Shaping a nanobody against a bacterial DUF4440 domain-containing protein

A methionine in a loop just beyond a helix is the most distinctive residue of this site on a bacterial DUF4440 domain-containing protein. Around it lie a helical glutamine, tyrosine and serine, a pair of hydrophobic strand residues, and a proline-rich stretch near the end of the chain. The binder is a nanobody, and both chains are numbered sequentially, without an antibody numbering scheme. All structures and outcomes here are computed from models of the interface, and none is measured.

Target sequence: MRPTATSALTLLAASTIMGCTTPQIDVAAEAEAVRARSEEVVAAEAAFDVEASAAFWADDAINQGAGMPQIQGKEAILELYRQYFESGMLKEFSGSTSHVEVSAAGDFAYEYGVNRFVIAGPQGDLLDMGKYLAVWKKIDGEWFIAALAFSSDAPEPVPLEGQ

Starting nanobody: QVQLQESGGGLVQAGGSLRLSCAASGTTIIIFDMGWYRQAPGKERELVAGITSGGDTEYADSVKSRFTISRDNAKNTVYLQMNSLKPEDTAVYYCAAKLPFYKSYDYWGQGTQVTVSS

Here is the predicted structure of the unmutated complex.
């Protein structure tokens, strides 16, 4: 006499675990994005392009330049660019990014690097080598400067020629 | 490129007044700290009055309350009003502009002579 065993194995639901697409922050890619934006800022500044240079700043950004009061807001920073570039005092500008550190959330970064100014002086061109610390915020998918501080390596600029 | 030109010097009797002007060309002065310096024969150049880009002023003790520095950014000019002049105010007066971001390098005018007779 047969007992018919009914198989109870027909209920293996393939649980396709739908991977929750938790947004993955690629910190290295964000750091390269910040570096690329910083290079664009330097290019705009080196071209003495007032509007292009100002476009990289957040609306509420601050600038802490050596030897001057803090400048508050993108509009004031734009006016500082206009006055400085149009004065003819700055003859050359260059800079390079040394390091970028991005937050785990991918929305905040700091960057430091070096910069070089050639300035028209009363007895010839002057060289000012320096460094900066920039803070960046990601706003609506784009990186903007939130704060910048910079200072000279020496207490005074030196004659560009006569080394 | 940047040039500073002083004017308004001359000969004046003690107790008189003069107004010095410093006209800048080749740049706008709005971002500059500006100053007046003087040098009497045989003495070191000394600060007389300074005015920051923001309009804050400072004065040497010897001229305080008698001299007033002011700036007119629209005219690209800095002034020194000198009242109650004394023989010891006799000197060459120089206008100076301080480069933004720097402490030491200043642009200088050629100077204007002020002579106060007794």

At the start, the nanobody's CDR1 lies along the target helix, with T27 against S87, I30 against Q83, and I31 against Q83 and Y84. CDR3 covers the rest of the site. Its L99 and Y107 meet the target's methionine, M89, while F101 reaches Y84 and several nearby residues. The binder's Y102, S104 and Y105 form hydrogen bonds to the target's D128, E156 and P157, respectively. Each design below makes one edit to the running best, which is initially this starting nanobody.

L99M, in CDR3, scores level with the running best and is not kept. The leucine rests against the target's M89, whereas the more flexible methionine reaches I119 and L126 on the strands. One hydrophobic contact appears to be traded for another of similar worth.

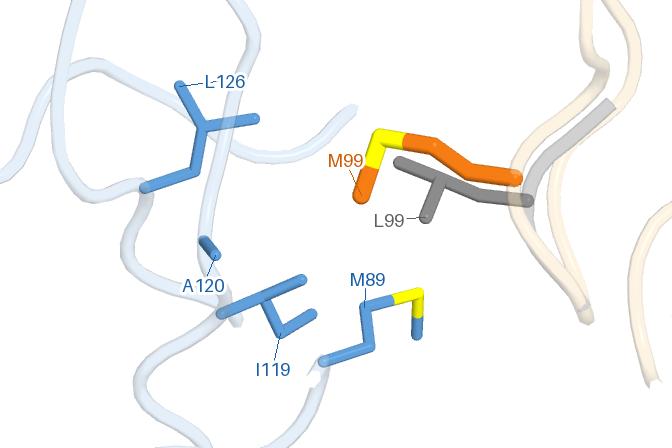
L99M is shown with the old side chain in gray, the new one in orange, and the target's M89, I119, A120 and L126 in blue. In every panel, a dashed line is a polar contact in that particular model; the discussion ignores those that don't recur across predictions.

P100A, at the next CDR3 position, scores above the running best and is carried forward. The proline has no consistent contact with the target, and the alanine only grazes G67, M68 and Y84. The larger changes lie elsewhere: the binder's framework residue V2 and its I31 both gain contact with M89, while T27 stops packing against S87. Removing the proline ring may free the loop and let the nanobody settle around the methionine.

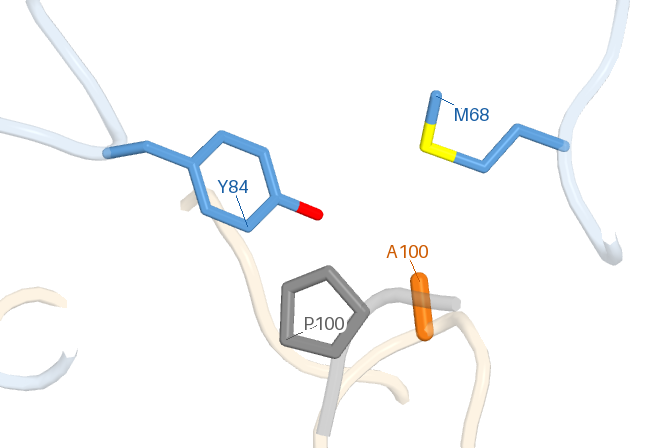
P100A is shown beside the target's M68 and Y84.

I30L, in CDR1, scores far below the running best. The isoleucine lies against Q83 on the target helix, but with leucine the complex can no longer be modelled with confidence. The two side chains are equal in size and similarly hydrophobic, so the position of the branch may matter, although the contacts do not explain so large a drop.

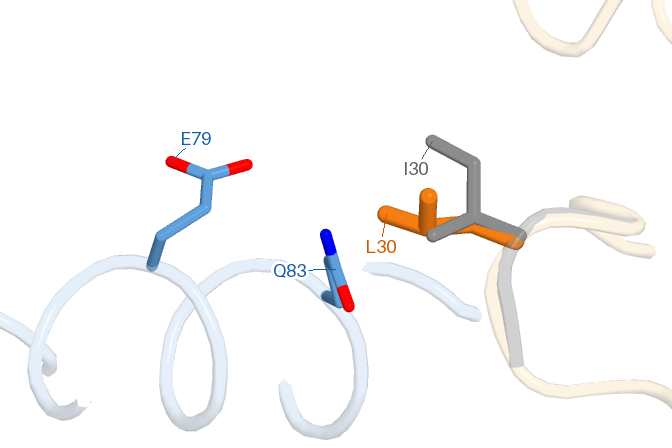
I30L, laid onto the earlier design's pose, is shown near the target's E79 and Q83.

S104T, in CDR3, falls far below the running best. The serine hydrogen-bonds through its backbone to the target's E156, and the threonine variant has no reliable placement on the target. Threonine could in principle make the same bond, so its extra methyl group may crowd the loop or disfavor the backbone shape that the bond requires.

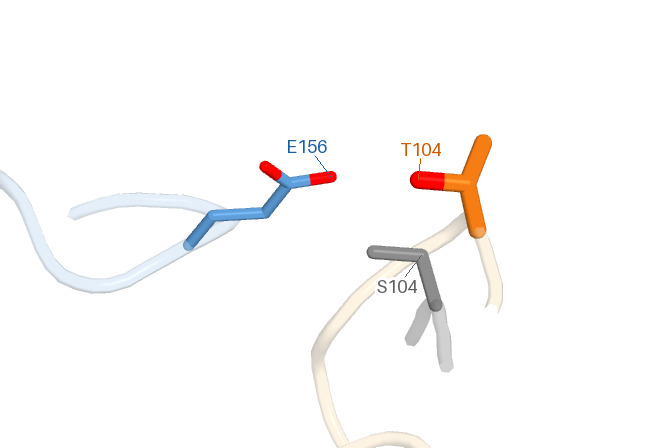
S104T is shown with the target's E156.

Y107W, toward the end of CDR3, scores far above the running best and replaces it. The tyrosine lies against the target's M89, G121 and P122 and forms a hydrogen bond to the backbone of A120. Tryptophan gives up that bond but keeps the other contacts and packs against A120 as well. A methionine and a glycine-proline turn offer a largely nonpolar surface, which the broad indole ring probably covers more fully.

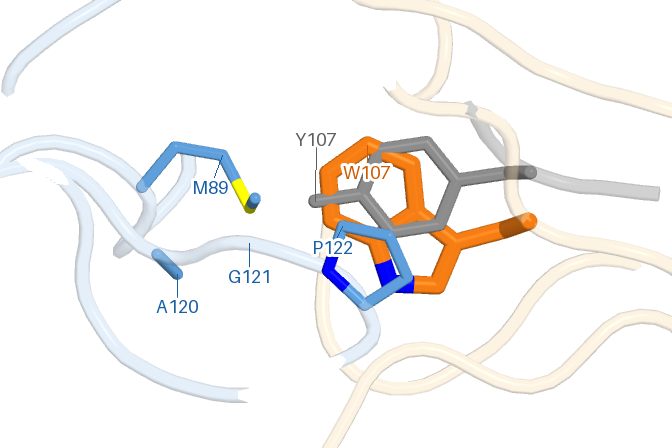
Y107W is shown among the target's M89, A120, G121 and P122.

With T28I, in CDR1, the design scores far below the running best. The threonine only brushes the target's S87, yet the isoleucine variant yields no trustworthy pose. So light a contact does not account for the result, though a larger, wholly nonpolar side chain may be ill suited to this polar part of the helix.

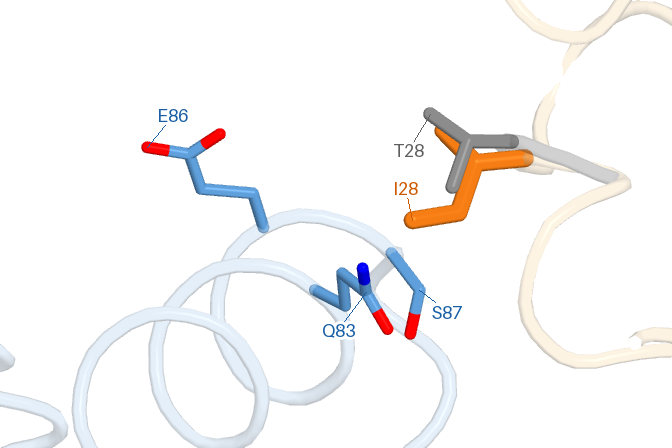
T28I, laid onto the earlier design's pose, is shown near the target's Q83, E86 and S87.

Y102L, in CDR3, scores above the running best and is adopted alongside P100A and Y107W. The tyrosine touches the target's I119, D128 and P157 and hydrogen-bonds to D128, while the leucine sits against L126 and P157. The binder's F101 picks up I119, and packing is lost between its S104 and E156, its Y105 and P157, and its W107 and A120. The design improves despite these losses, which suggests that a compact hydrophobic fit here is worth more than the bond to the aspartate.

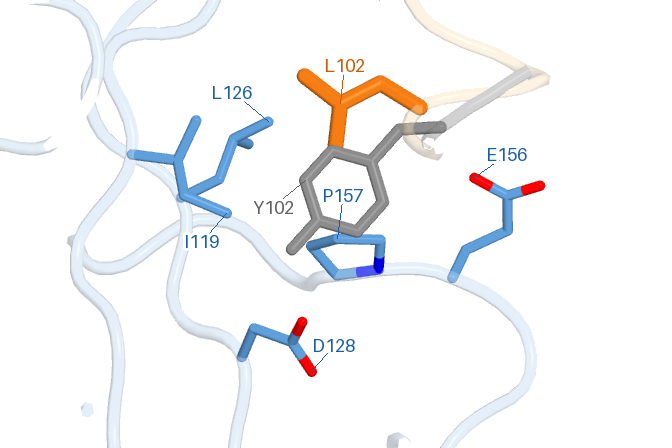
Y102L is shown with the target's I119, L126, D128, E156 and P157.

W107Y, which restores the original residue, scores below the running best, so the tryptophan stays. Both rings contact the target's M89, G121 and P122. The tyrosine recovers its hydrogen bond to the A120 backbone, and the binder's T27 gains contact with M89, but these do not compensate. Tryptophan is thus favored with either tyrosine or leucine at position 102, plausibly for its larger face.

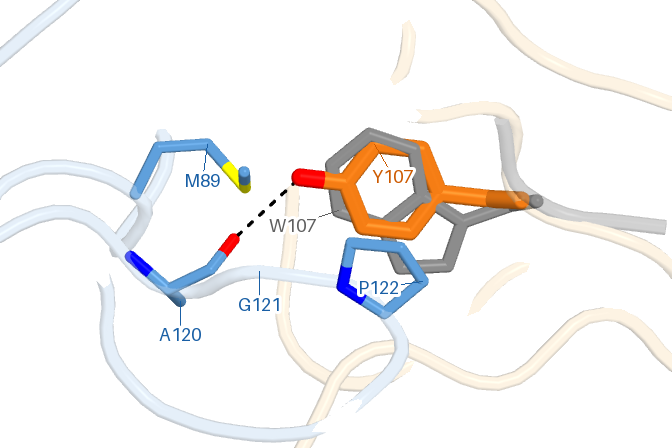
W107Y is shown among the target's M89, A120, G121 and P122.

L102I also scores below the running best. Isoleucine keeps the contact with the target's P157 but meets I119 in place of L126. The binder's S104 and W107 regain their packing against E156 and A120, so the contacts drift back toward those seen with tyrosine. Shape seems to count as well as hydrophobicity, with leucine's more distant branch better placed to reach L126.

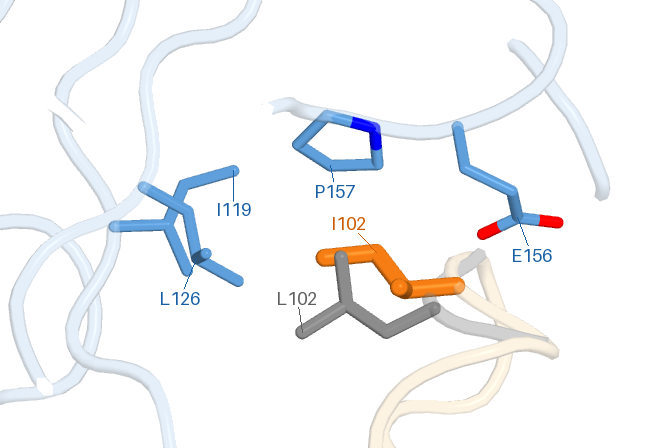
L102I is shown with the target's I119, L126, E156 and P157.

I31K, in CDR1, drops far below the running best. The isoleucine nestles among the target's Q83, Y84, S87 and M89, where the helix gives way to the loop, and the lysine variant cannot be placed with confidence. A long, charged side chain is probably a poor substitute in a niche lined partly by an aromatic ring and a methionine.

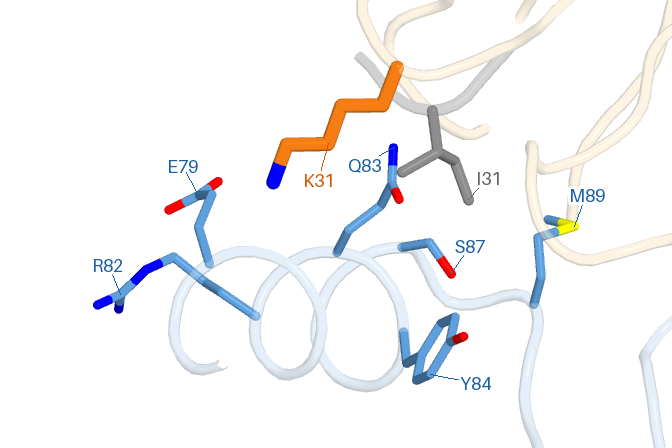
I31K is shown with the target's E79, R82, Q83, Y84, S87 and M89.

Y105Q, in CDR3, scores below the running best. The tyrosine lies against the target's P122 and L126 and hydrogen-bonds to the backbone of P157. Glutamine keeps the packing but loses the bond, and the nanobody shifts. Its L99 and A100 now engage Y84, the latter through a backbone hydrogen bond, and F101 moves from I119 to M68. Its T27 loses a hydrogen bond to the S87 backbone, and L102 leaves L126. The tyrosine therefore seems to help hold the whole pose in register.

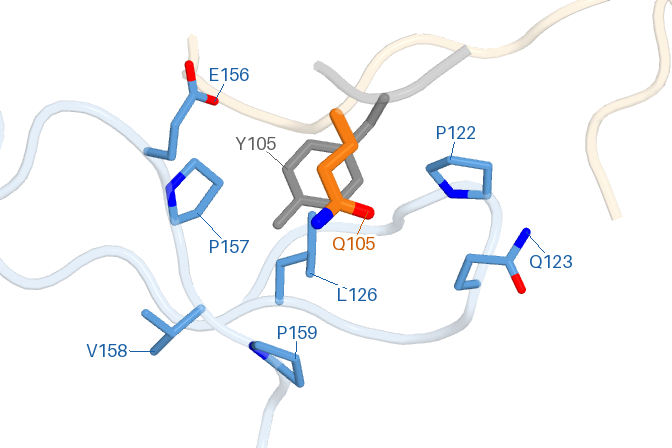
Y105Q is shown with the target's P122, Q123, L126 and the stretch from E156 to P159.

Y105L, at the same position, scores far below the running best. Leucine also touches the target's P122 and L126 without bonding to P157. In addition, the binder's L102 loses L126 and S104 loses its backbone bond to E156. Neither a polar nor a hydrophobic replacement suffices, suggesting that this position needs tyrosine's combination of a rigid ring and a far-reaching hydroxyl.

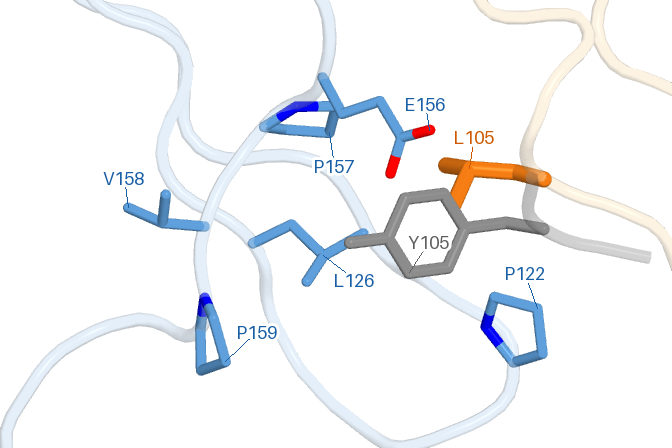
Y105L is shown with the target's P122, L126 and the stretch from E156 to P159.

For L99W, in CDR3, the design lands far below the running best. The leucine by now makes only glancing contact with the target's M89, whereas tryptophan presses against both M89 and I119. The added contact does not itself explain the decline. Since methionine is tolerated in the starting design, the position may accept a medium-sized side chain but lack room for a rigid double ring.

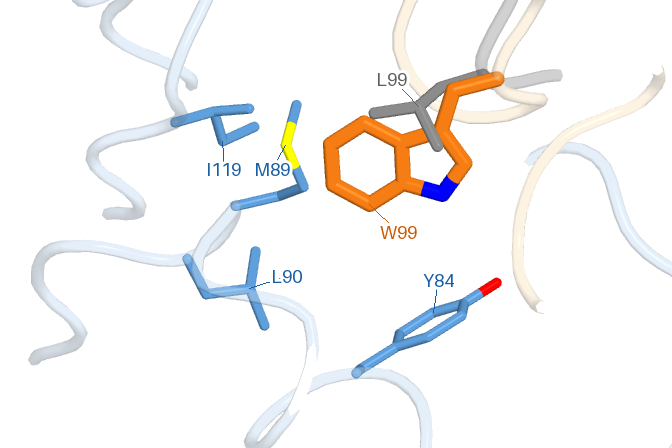
L99W is shown with the target's Y84, M89, L90 and I119.

L102W scores far below the running best. Tryptophan keeps the target's P157 but exchanges L126 for I119 and E156. Across the interface, the binder's I30 loses Q83 and I31 loses both Q83 and Y84, as though the bulky ring levers CDR1 off the helix. Of the residues tried at position 102, the favored leucine is the only one that packs against L126.

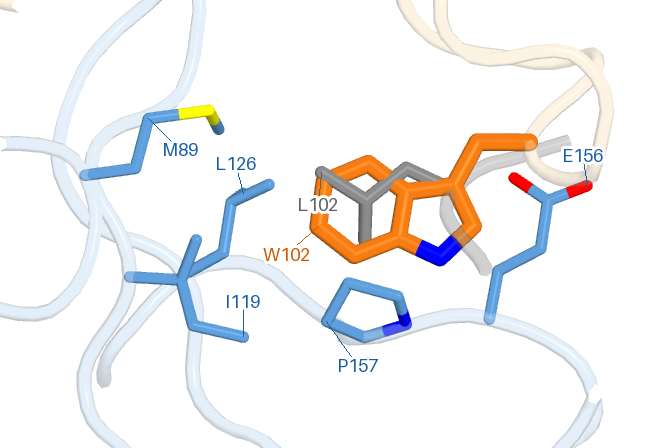
L102W is shown with the target's M89, I119, L126, E156 and P157.

T27I, in CDR1, comes in far below the running best. The threonine hydrogen-bonds to the backbone of the target's S87, while isoleucine, which lacks a hydroxyl, only skims S87 and M89. The binder's T28 forms a new backbone-to-backbone bond with S87, but V2 loses M89. The small polar side chain appears to secure this edge of the interface in a way that the substitute bond cannot.

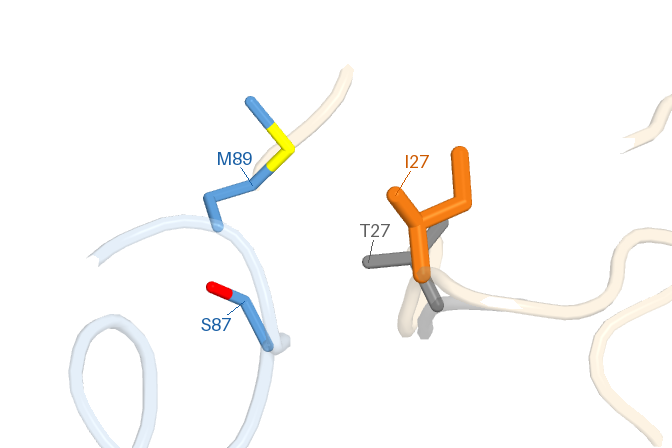
T27I is shown beside the target's S87 and M89.

F101P, in CDR3, scores below the running best. The phenylalanine spans the target's Y84 and I119, linking helix and strand, whereas proline makes only faint contact with E156 and P157. Proline both removes the aromatic ring and constrains the backbone, and either change could contribute.

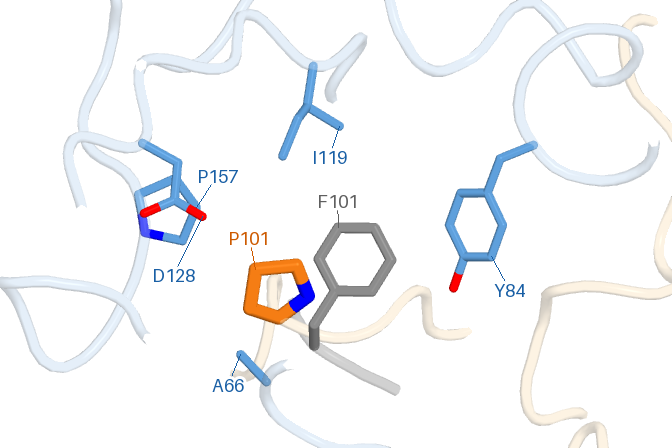
F101P is shown with the target's A66, Y84, I119, D128 and P157.

The best design overall is P100A+Y102L+Y107W. It scores far above the starting nanobody and its interface is modelled with confidence, although whether it binds remains unknown.

Final nanobody: QVQLQESGGGLVQAGGSLRLSCAASGTTIIIFDMGWYRQAPGKERELVAGITSGGDTEYADSVKSRFTISRDNAKNTVYLQMNSLKPEDTAVYYCAAKLAFLKSYDWWGQGTQVTVSS

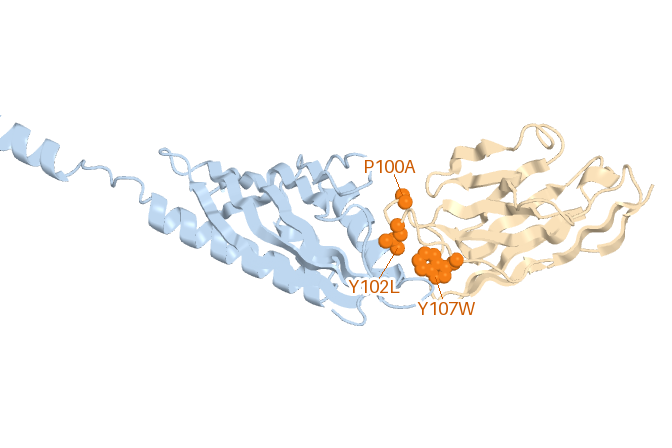
The whole final complex is shown with the target in pale blue, the binder in pale orange, and the side chains that differ from the start as orange spheres.

The predictions favor a binder that surrounds the target's M89 with hydrophobic side chains, here V2, I31, F32 and W107, with the tryptophan extending over the G121-P122 turn. Along the helix they favor isoleucines at binder positions 30 and 31 and threonines at 27 and 28, the first threonine bonding to the S87 backbone. In CDR3 they favor alanine over proline at 100, phenylalanine at 101 to bridge Y84 and I119, and leucine at 102 against L126 and P157. Serine at 104 and tyrosine at 105 supply the hydrogen bonds to E156 and P157.

The changes to avoid are tryptophan at binder positions 99 and 102, lysine at 31, isoleucine in place of either threonine, proline at 101, and loss of the tyrosine at 105. Even conservative edits such as I30L, L102I and S104T are disfavored, so the predicted fit appears to depend on the exact shape of a side chain as well as on its chemical class.